# Fitting a minibinder to a DUF1330 protein

The surface this binder covers combines a helical stretch, neighboring strands and their loops, with hydrophobic side chains lying among charged ones. It belongs to a DUF1330 domain-containing protein from a Gammaproteobacteria bacterium.

Target sequence: MAAYLVGNLKVTNAEGFTEYRNLVGKTIADHGGEYIVADVKSVPMEGEPEHLSVVLKFPDMEALRGWYDSPEYQEILPLRTDNSEGIVTFAQD

Starting minibinder, 71 residues: HQQQQQLSSEELIQKKLDEFEELLDKQEGLSPSNIMFPVSFFIWMAEEEMDEEEFEEFEEKAREALRRRLQ

Co-folded model of the target and the binder:
């Protein structure tokens, strides 16, 4: 039922990423999402993980995908993708 | 140039705390869980701008300011 965005990212340009940081929270909240984890100093245990670990929780996959595909999120998405590297995955309960 | 604008440690800490308060003002209306990332990210960036002793004082005061707003 609940759906999650799971991200493991390296911030490659912190100043540029700051603009994303300032704007993204409202877009998440407007679609019923919330941060479960936001750890900029994640402890690497296995593999070659990046330093930023994020878990967002949404009420369902429709809400998560609705947020991700929304015009307001898509407008700011490049602020993340141009200023970070890594992986983002959607997962479901 | 002599904007050696070398803020004292106290001035530097206060300047970053003022900027932190401005960040929190922009988060008005968001839940504590949704301000988690902006706050963590700000503190992470501030660490690069200060020595260890300055950062410890900044972080302590910044987290206290956050707690007062969440009461």
């Amino acid at each position: 039922m609940a759906a999650y965005l799971v991200g493991n990212l390296k911030v490659t340009n912190a100043e540029g990423f700051t603009e994303y940081r300032n704007l993204v929270g409202k877009t998440i909240a407007d679609h019923g999402g919330e941060y479960i984890v936001a750890d900029v100093k994640s402890v690497p245990m296995e593999g070659e993980p990046e330093h930023l670990s994020v878990v967002l929780k949404f009420p369902d996959m429709e809400a998560l995908r609705g947020w991700y595909d929304s015009p307001e999120y898509q407008e700011i998405l490049p602020l993340r993708t141009d200023n970070s590297e890594g992986i983002v995955t959607f997962a479901q309960d | 140039h002599q904007q050696q604008q070398q803020l004292s440690s106290e001035e530097l800490i206060q300047k970053k705390l003022d900027e932190f308060e401005e960040l929190l003002d922009k988060q008005e209306g968001l839940s504590p869980s949704n301000i988690m990332f902006p706050v963590s990210f700000f503190i992470w960036m501030a660490e690069e701008e200060m020595d260890e002793e300055e950062f410890e004082e900044f972080e302590e005061k910044a987290r206290e300011a956050l707690r007062r707003r969440l009461q």

All structures and effects on binding are computed by a model, not measured. Each candidate is made from the running best, initially the starting design, and compared with it. Residues belong to the binder unless marked as the target's.

## Helix 2 and the segment leading into it

Q: What does S40A+F41V do in helix 2?

A: It is expected to enhance affinity greatly, and both substitutions enter the running best. F41 lies against target V11, A14, F17, T18 and R21, while the smaller valine keeps only target F17 and R21. Position 40 grazes target A38 and V40 either way.

Elsewhere, F37 gains target Y20, L30 reaches target K26, and Q27 hydrogen-bonds to the backbone of target N22. Removing bulk may let the binder settle closer, though neither substitution is tested alone.

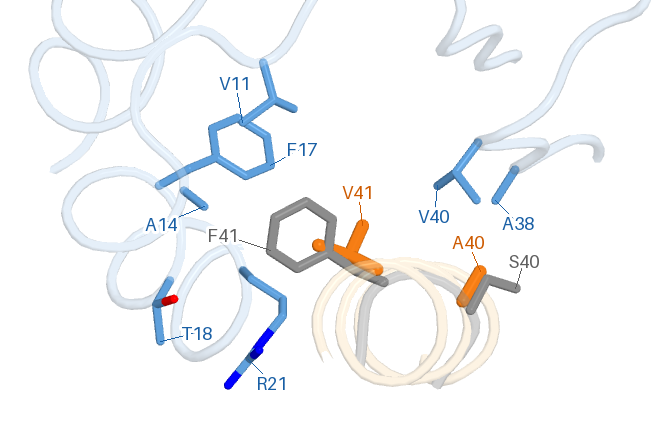
F41V and S40A near target F17, R21 and A38, with old side chains gray, new ones orange and target residues blue. Here and below, any dashes link polar atoms that lie close in one sampled model; a bond that most other predictions lack is treated as absent in the text.

Q: How does K26Y+Q27H+L30E+E47D fare?

A: Predicted affinity is lower. Y26 still meets target N22, and D47 keeps the salt bridge to target K41. However, H27 loses the backbone hydrogen bond, and E30 only skims target G25, where leucine rested on target G25 and K26. N34 and F42 also lose contacts, so the cost may be spread out.

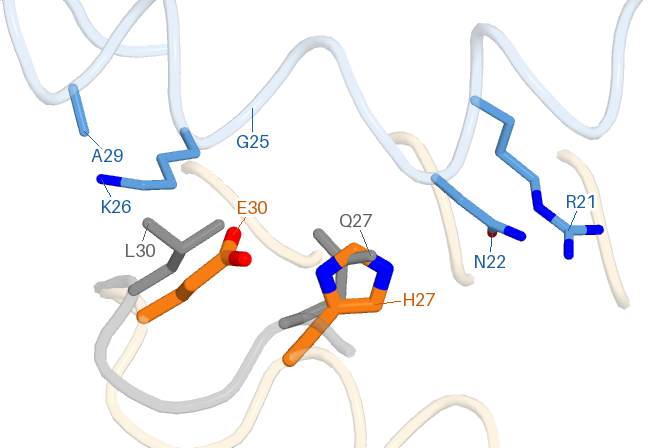
L30E and Q27H beside target N22, G25 and K26.

Q: What follows from S33A+M45Q?

A: The prediction is essentially unchanged, and the running best stays. A33 trades a hydrogen bond to target E34 for packing. Q45 replaces methionine's packing against target A14 and F17 with hydrogen bonds to target T18, R21 and the A14 backbone. Polar groups must shed water to pair up, so new bonds need not bring a net gain.

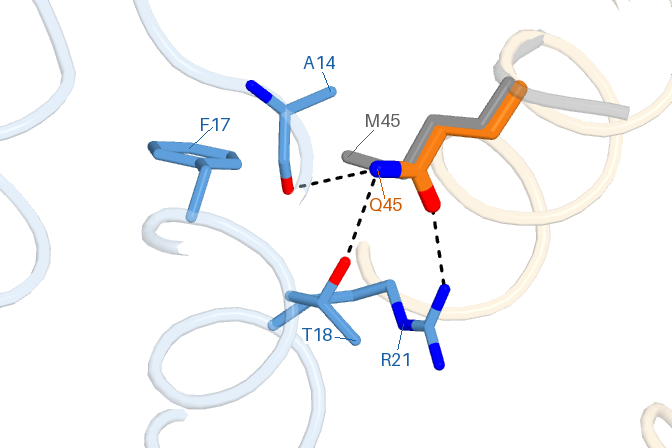
M45Q with target A14, F17, T18 and R21.

Q: Where does V41F+I43L land?

A: It comes out behind in the prediction. Position 43 has no stable target contact with either side chain. The restored ring regains target V11 and A14, but F37 loses target Y20 and V24, and N34 loses its bond to the backbone of target Y35. A large residue at 41 seems to gain contacts at its neighbors' expense.

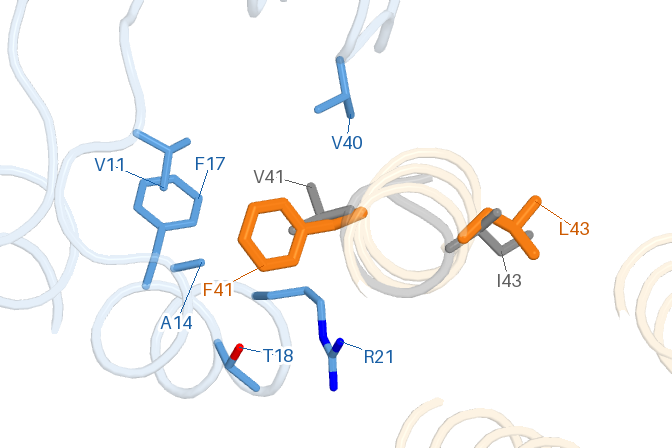
V41F and I43L, with target V11, A14, F17 and R21.

## The loop and the face of helix 2

Q: What is the effect of L23K+L30R+N34Q+F37V?

A: This candidate is a far poorer predicted binder, with no reliable placement on the target. F37 normally fills a largely hydrophobic pocket formed by target F17, Y20, R21, V24, Y35, A38, L52 and V54. Valine probably cannot fill it, but altering N34's backbone-binding side chain or adding positive charges could also matter.

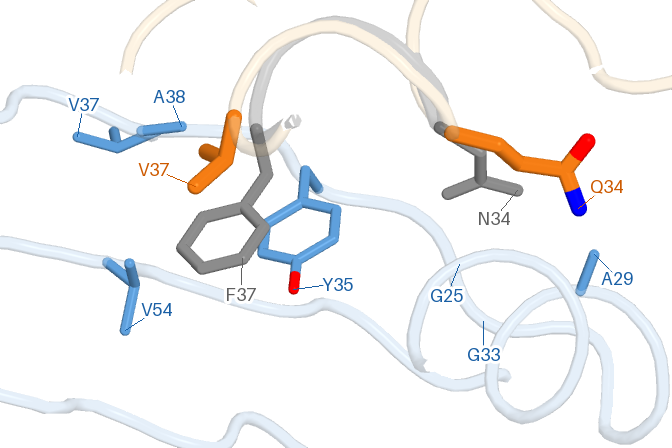
F37V and N34Q laid onto the earlier design's pose, near target G33, Y35, A38 and V54.

Q: How does L30K+F42A compare?

A: It is predicted to impair binding severely, and its position on the target becomes uncertain. Lysine would bring a like charge near target K26, while alanine removes the ring that lies against target R21. Either could be responsible.

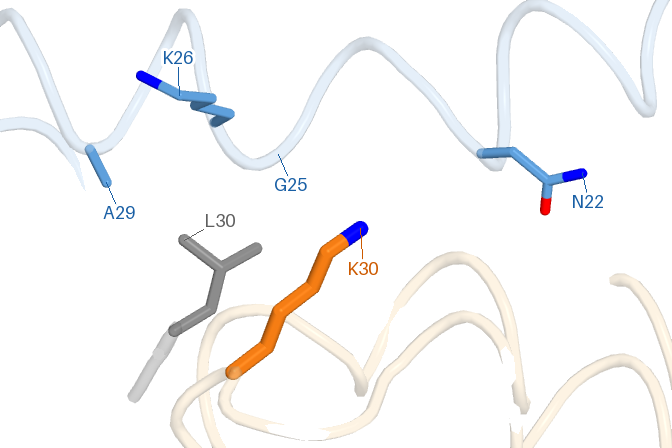
L30K near target G25, K26 and A29.

Q: What happens with S33E+V41F?

A: The pair is expected to reduce affinity. E33 puts a negative charge beside target E34, where serine offered a hydrogen bond. L23 gains packing against target R21, but F37 loses target Y20, V24 and V54. This repeated loosening of F37 supports the idea that phenylalanine is too large at 41.

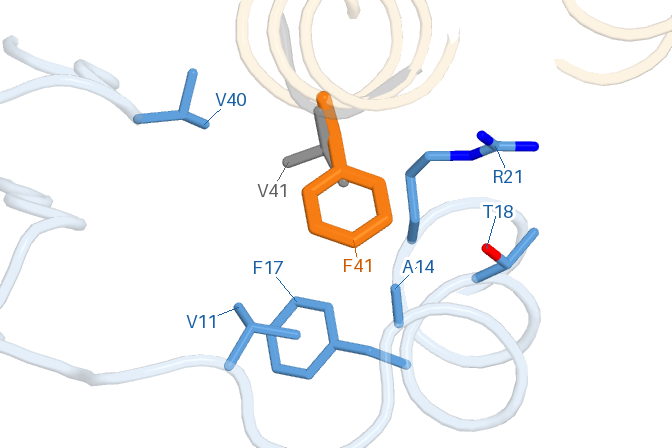
V41F among target V11, A14, F17 and R21.

Q: What does the model make of L30V+F42W?

A: Predicted affinity is much lower, and no dependable bound arrangement emerges. Both positions stay hydrophobic, which suggests that shape matters too. Valine may fall short of target G25 and K26, or tryptophan may crowd target R21.

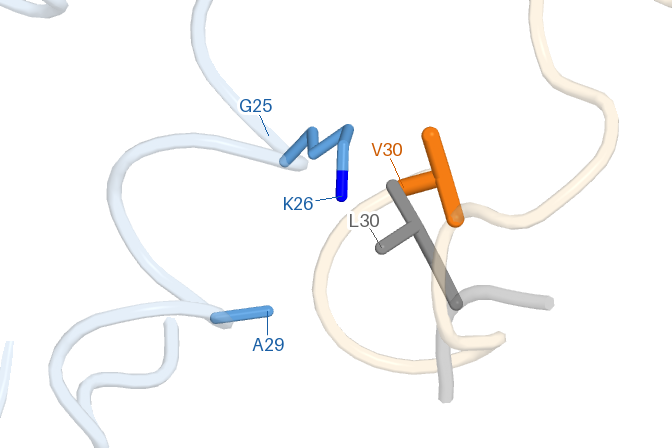
L30V beside target G25, K26 and A29.

Q: And L30T+N34E?

A: It falls far behind in the prediction and cannot be placed with confidence. N34 hydrogen-bonds to the backbone of target G33 and Y35. Its amide can donate such bonds, whereas charged glutamate cannot, which may compound the loss of leucine from the loop.

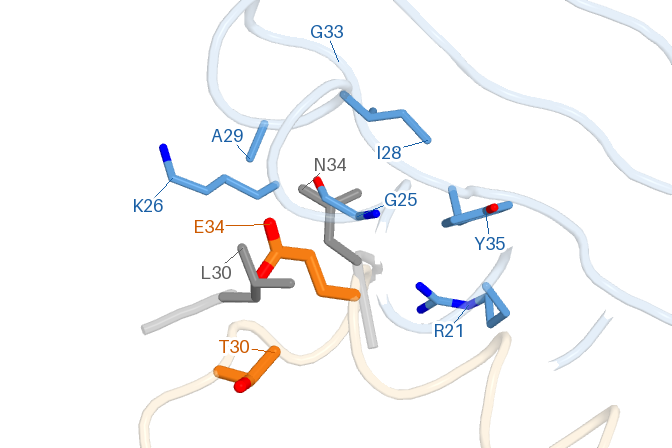
N34E and L30T with target G25, K26, G33 and Y35.

## Along the target's helix and adjoining strand

Q: What comes of F42D+M45E?

A: It is expected to reduce affinity sharply. Both acids form salt bridges with target R21, and D42 still packs there, while E45 keeps target A14 but loses target F17. The contacts do not readily explain so large a drop. Perhaps partly burying adjacent acids costs more than the bridges return.

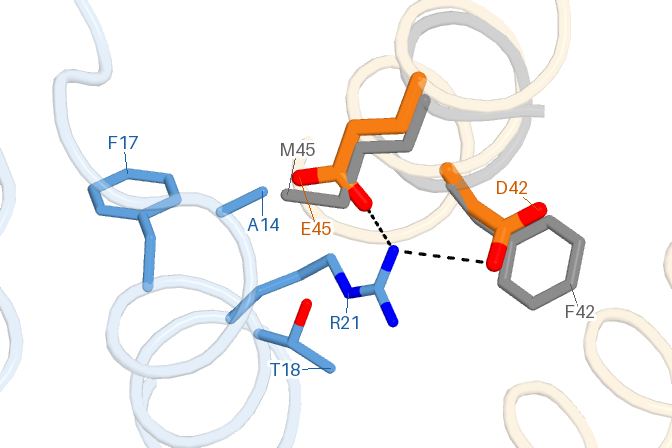
M45E and F42D around target A14, F17 and R21.

Q: What does L23M+K26I do in helix 1?

A: It gives a better predicted binder, and both substitutions join the running best. Position 23 still brushes target R21 and N22, and position 26 still rests on target N22. These unchanged contacts leave the gain unexplained.

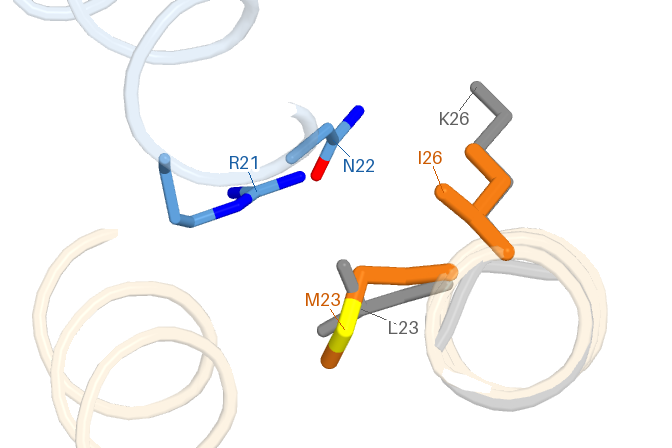
L23M and K26I beside target R21 and N22.

Q: How does I26V+N34W+V41L+E47H fare?

A: Predicted affinity is far lower, with no trustworthy model of the complex. Tryptophan probably fits badly where N34 meets the target backbone, and histidine is an unlikely substitute in the salt bridge to target K41. The size changes at 26 and 41 may contribute as well.

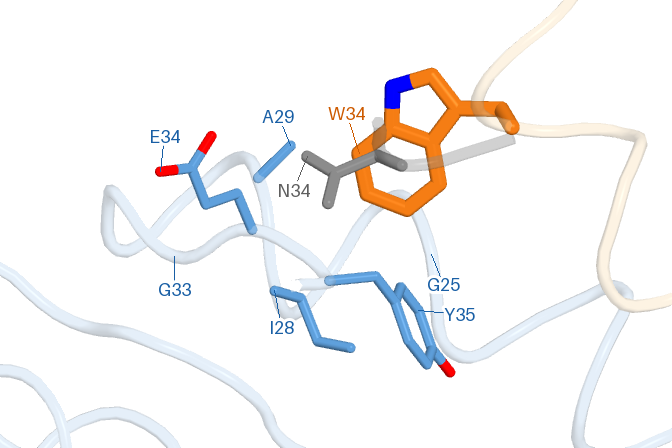
N34W near target G33, E34 and Y35.

Q: What is the result of I26A+S33T?

A: It is predicted to impair binding. A26 no longer holds contact with target N22. T33 retains a hydroxyl group but loses the hydrogen bond to target E34, perhaps because its branch turns that group away.

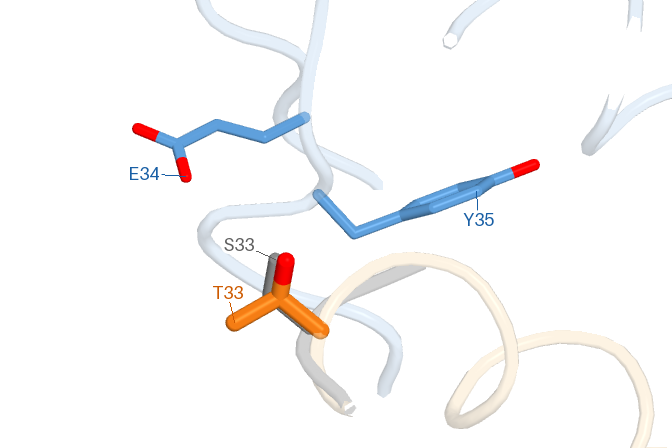
S33T beside target E34 and Y35.

Q: Where does L30G+N34H+F42V+E47K stand?

A: It is a much poorer predicted binder, and the model finds no convincing placement. It replaces side chains that pack against the target's helix and bond to its backbone, and it reverses the charge facing target K41. Their separate costs cannot be read from this candidate.

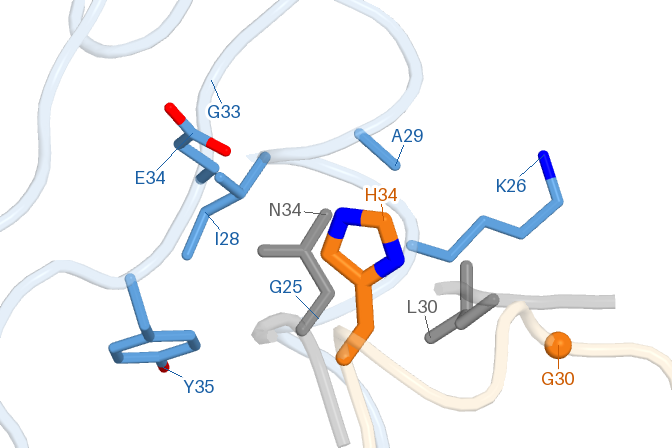
N34H and L30G with target G25, K26, G33 and Y35.

Q: What about S33A+I35L+M36Q+M45Q?

A: It is predicted to improve binding, and all four substitutions carry forward. Q36 exchanges packing against target Y35 and A38 for a hydrogen bond to the backbone of target Y35. A33 again rests on target E34, and Q45 again bonds to target A14, T18 and R21. Position 35 still lacks a stable contact, and L30 loses target K26.

Since S33A+M45Q was neutral earlier, Q36's bond is a plausible source of the gain. However, I35L comes with it, and helix 1 has changed in the meantime.

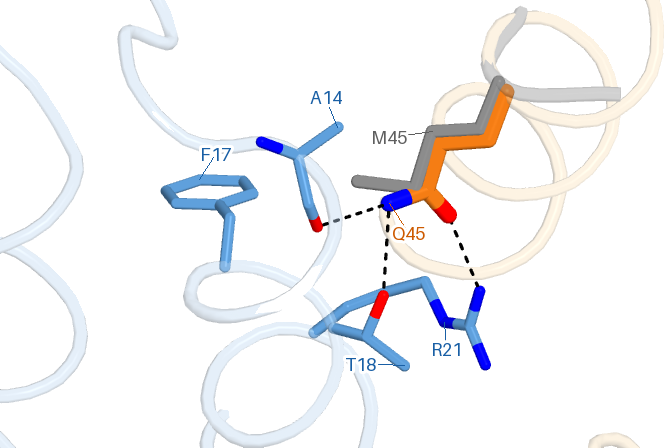
M45Q facing target A14, F17, T18 and R21.

## Helix 1 and the periphery

Q: How does M23V+Q27M compare?

A: It comes out behind in the prediction. Position 23 remains in glancing contact, but M27 can only lean on target N22, where glutamine bonded to the backbone. I26 also loses target N22, suggesting a looser hold by helix 1.

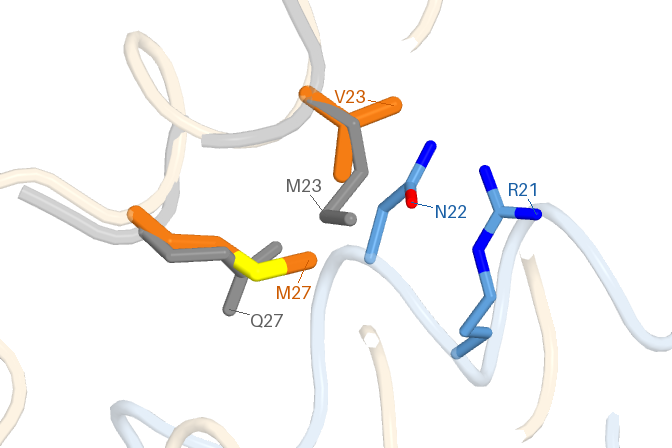
Q27M and M23V beside target R21 and N22.

Q: What follows from D18A+E57V?

A: Predicted affinity is about the same, and neither substitution is kept. These positions, in helices 1 and 3, have no lasting target contact before or after, consistent with the neutral result.

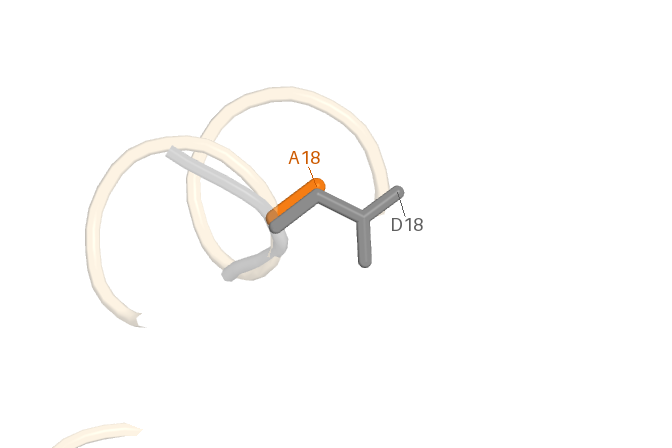
D18A, with no target residue near enough to draw.

Q: What does Q27N+E48Q do?

A: It comes out roughly level in the prediction and is not adopted. Position 48 makes no stable contact either way. The shorter N27 loses the backbone bond and only grazes target N22, so that bond may be dispensable and is unlikely by itself to explain the earlier losses involving position 27.

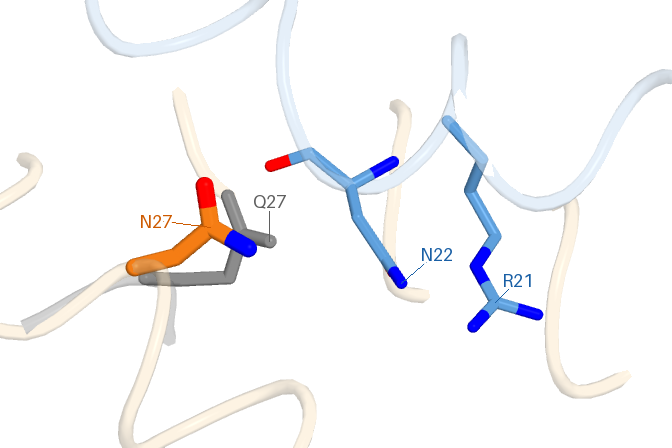
Q27N near target R21 and N22.

## The interface as a whole

The overall best design is L23M+K26I+S33A+I35L+M36Q+S40A+F41V+M45Q. Its predicted affinity is far higher than the starting design's, and its interface is modelled with confidence.

Final sequence: HQQQQQLSSEELIQKKLDEFEEMLDIQEGLSPANLQFPVAVFIWQAEEEMDEEEFEEFEEKAREALRRRLQ

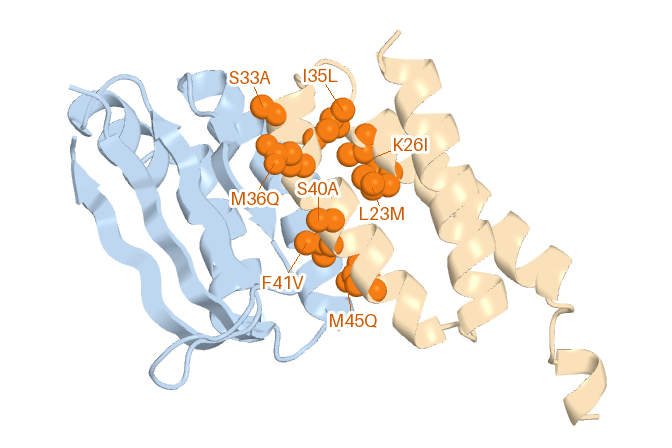
The whole final complex, with the target pale blue, the binder pale orange and side chains that differ from the start as orange spheres.

The predictions favor an interface carried by helix 2, with aromatic F37 in the hydrophobic pocket and a compact valine at 41 against target F17 and R21. F42 lies against target R21, and E47 pairs with target K41. W44 covers target V11, V40, K41 and H51, although its importance is untested.

Around this core, the favored design uses neutral amides at 34, 36 and 45 to reach the target backbone, a small serine or alanine at 33, leucine at 30 against target G25, and isoleucine at 26 against target N22.

The predictions discourage bulk at 41, acids at 33 or at 42 and 45 together, and replacement of L30, N34, F37 or F42. Because every candidate combines substitutions, these preferences are inferences, best supported where they recur, at positions 30, 34, 41 and 42.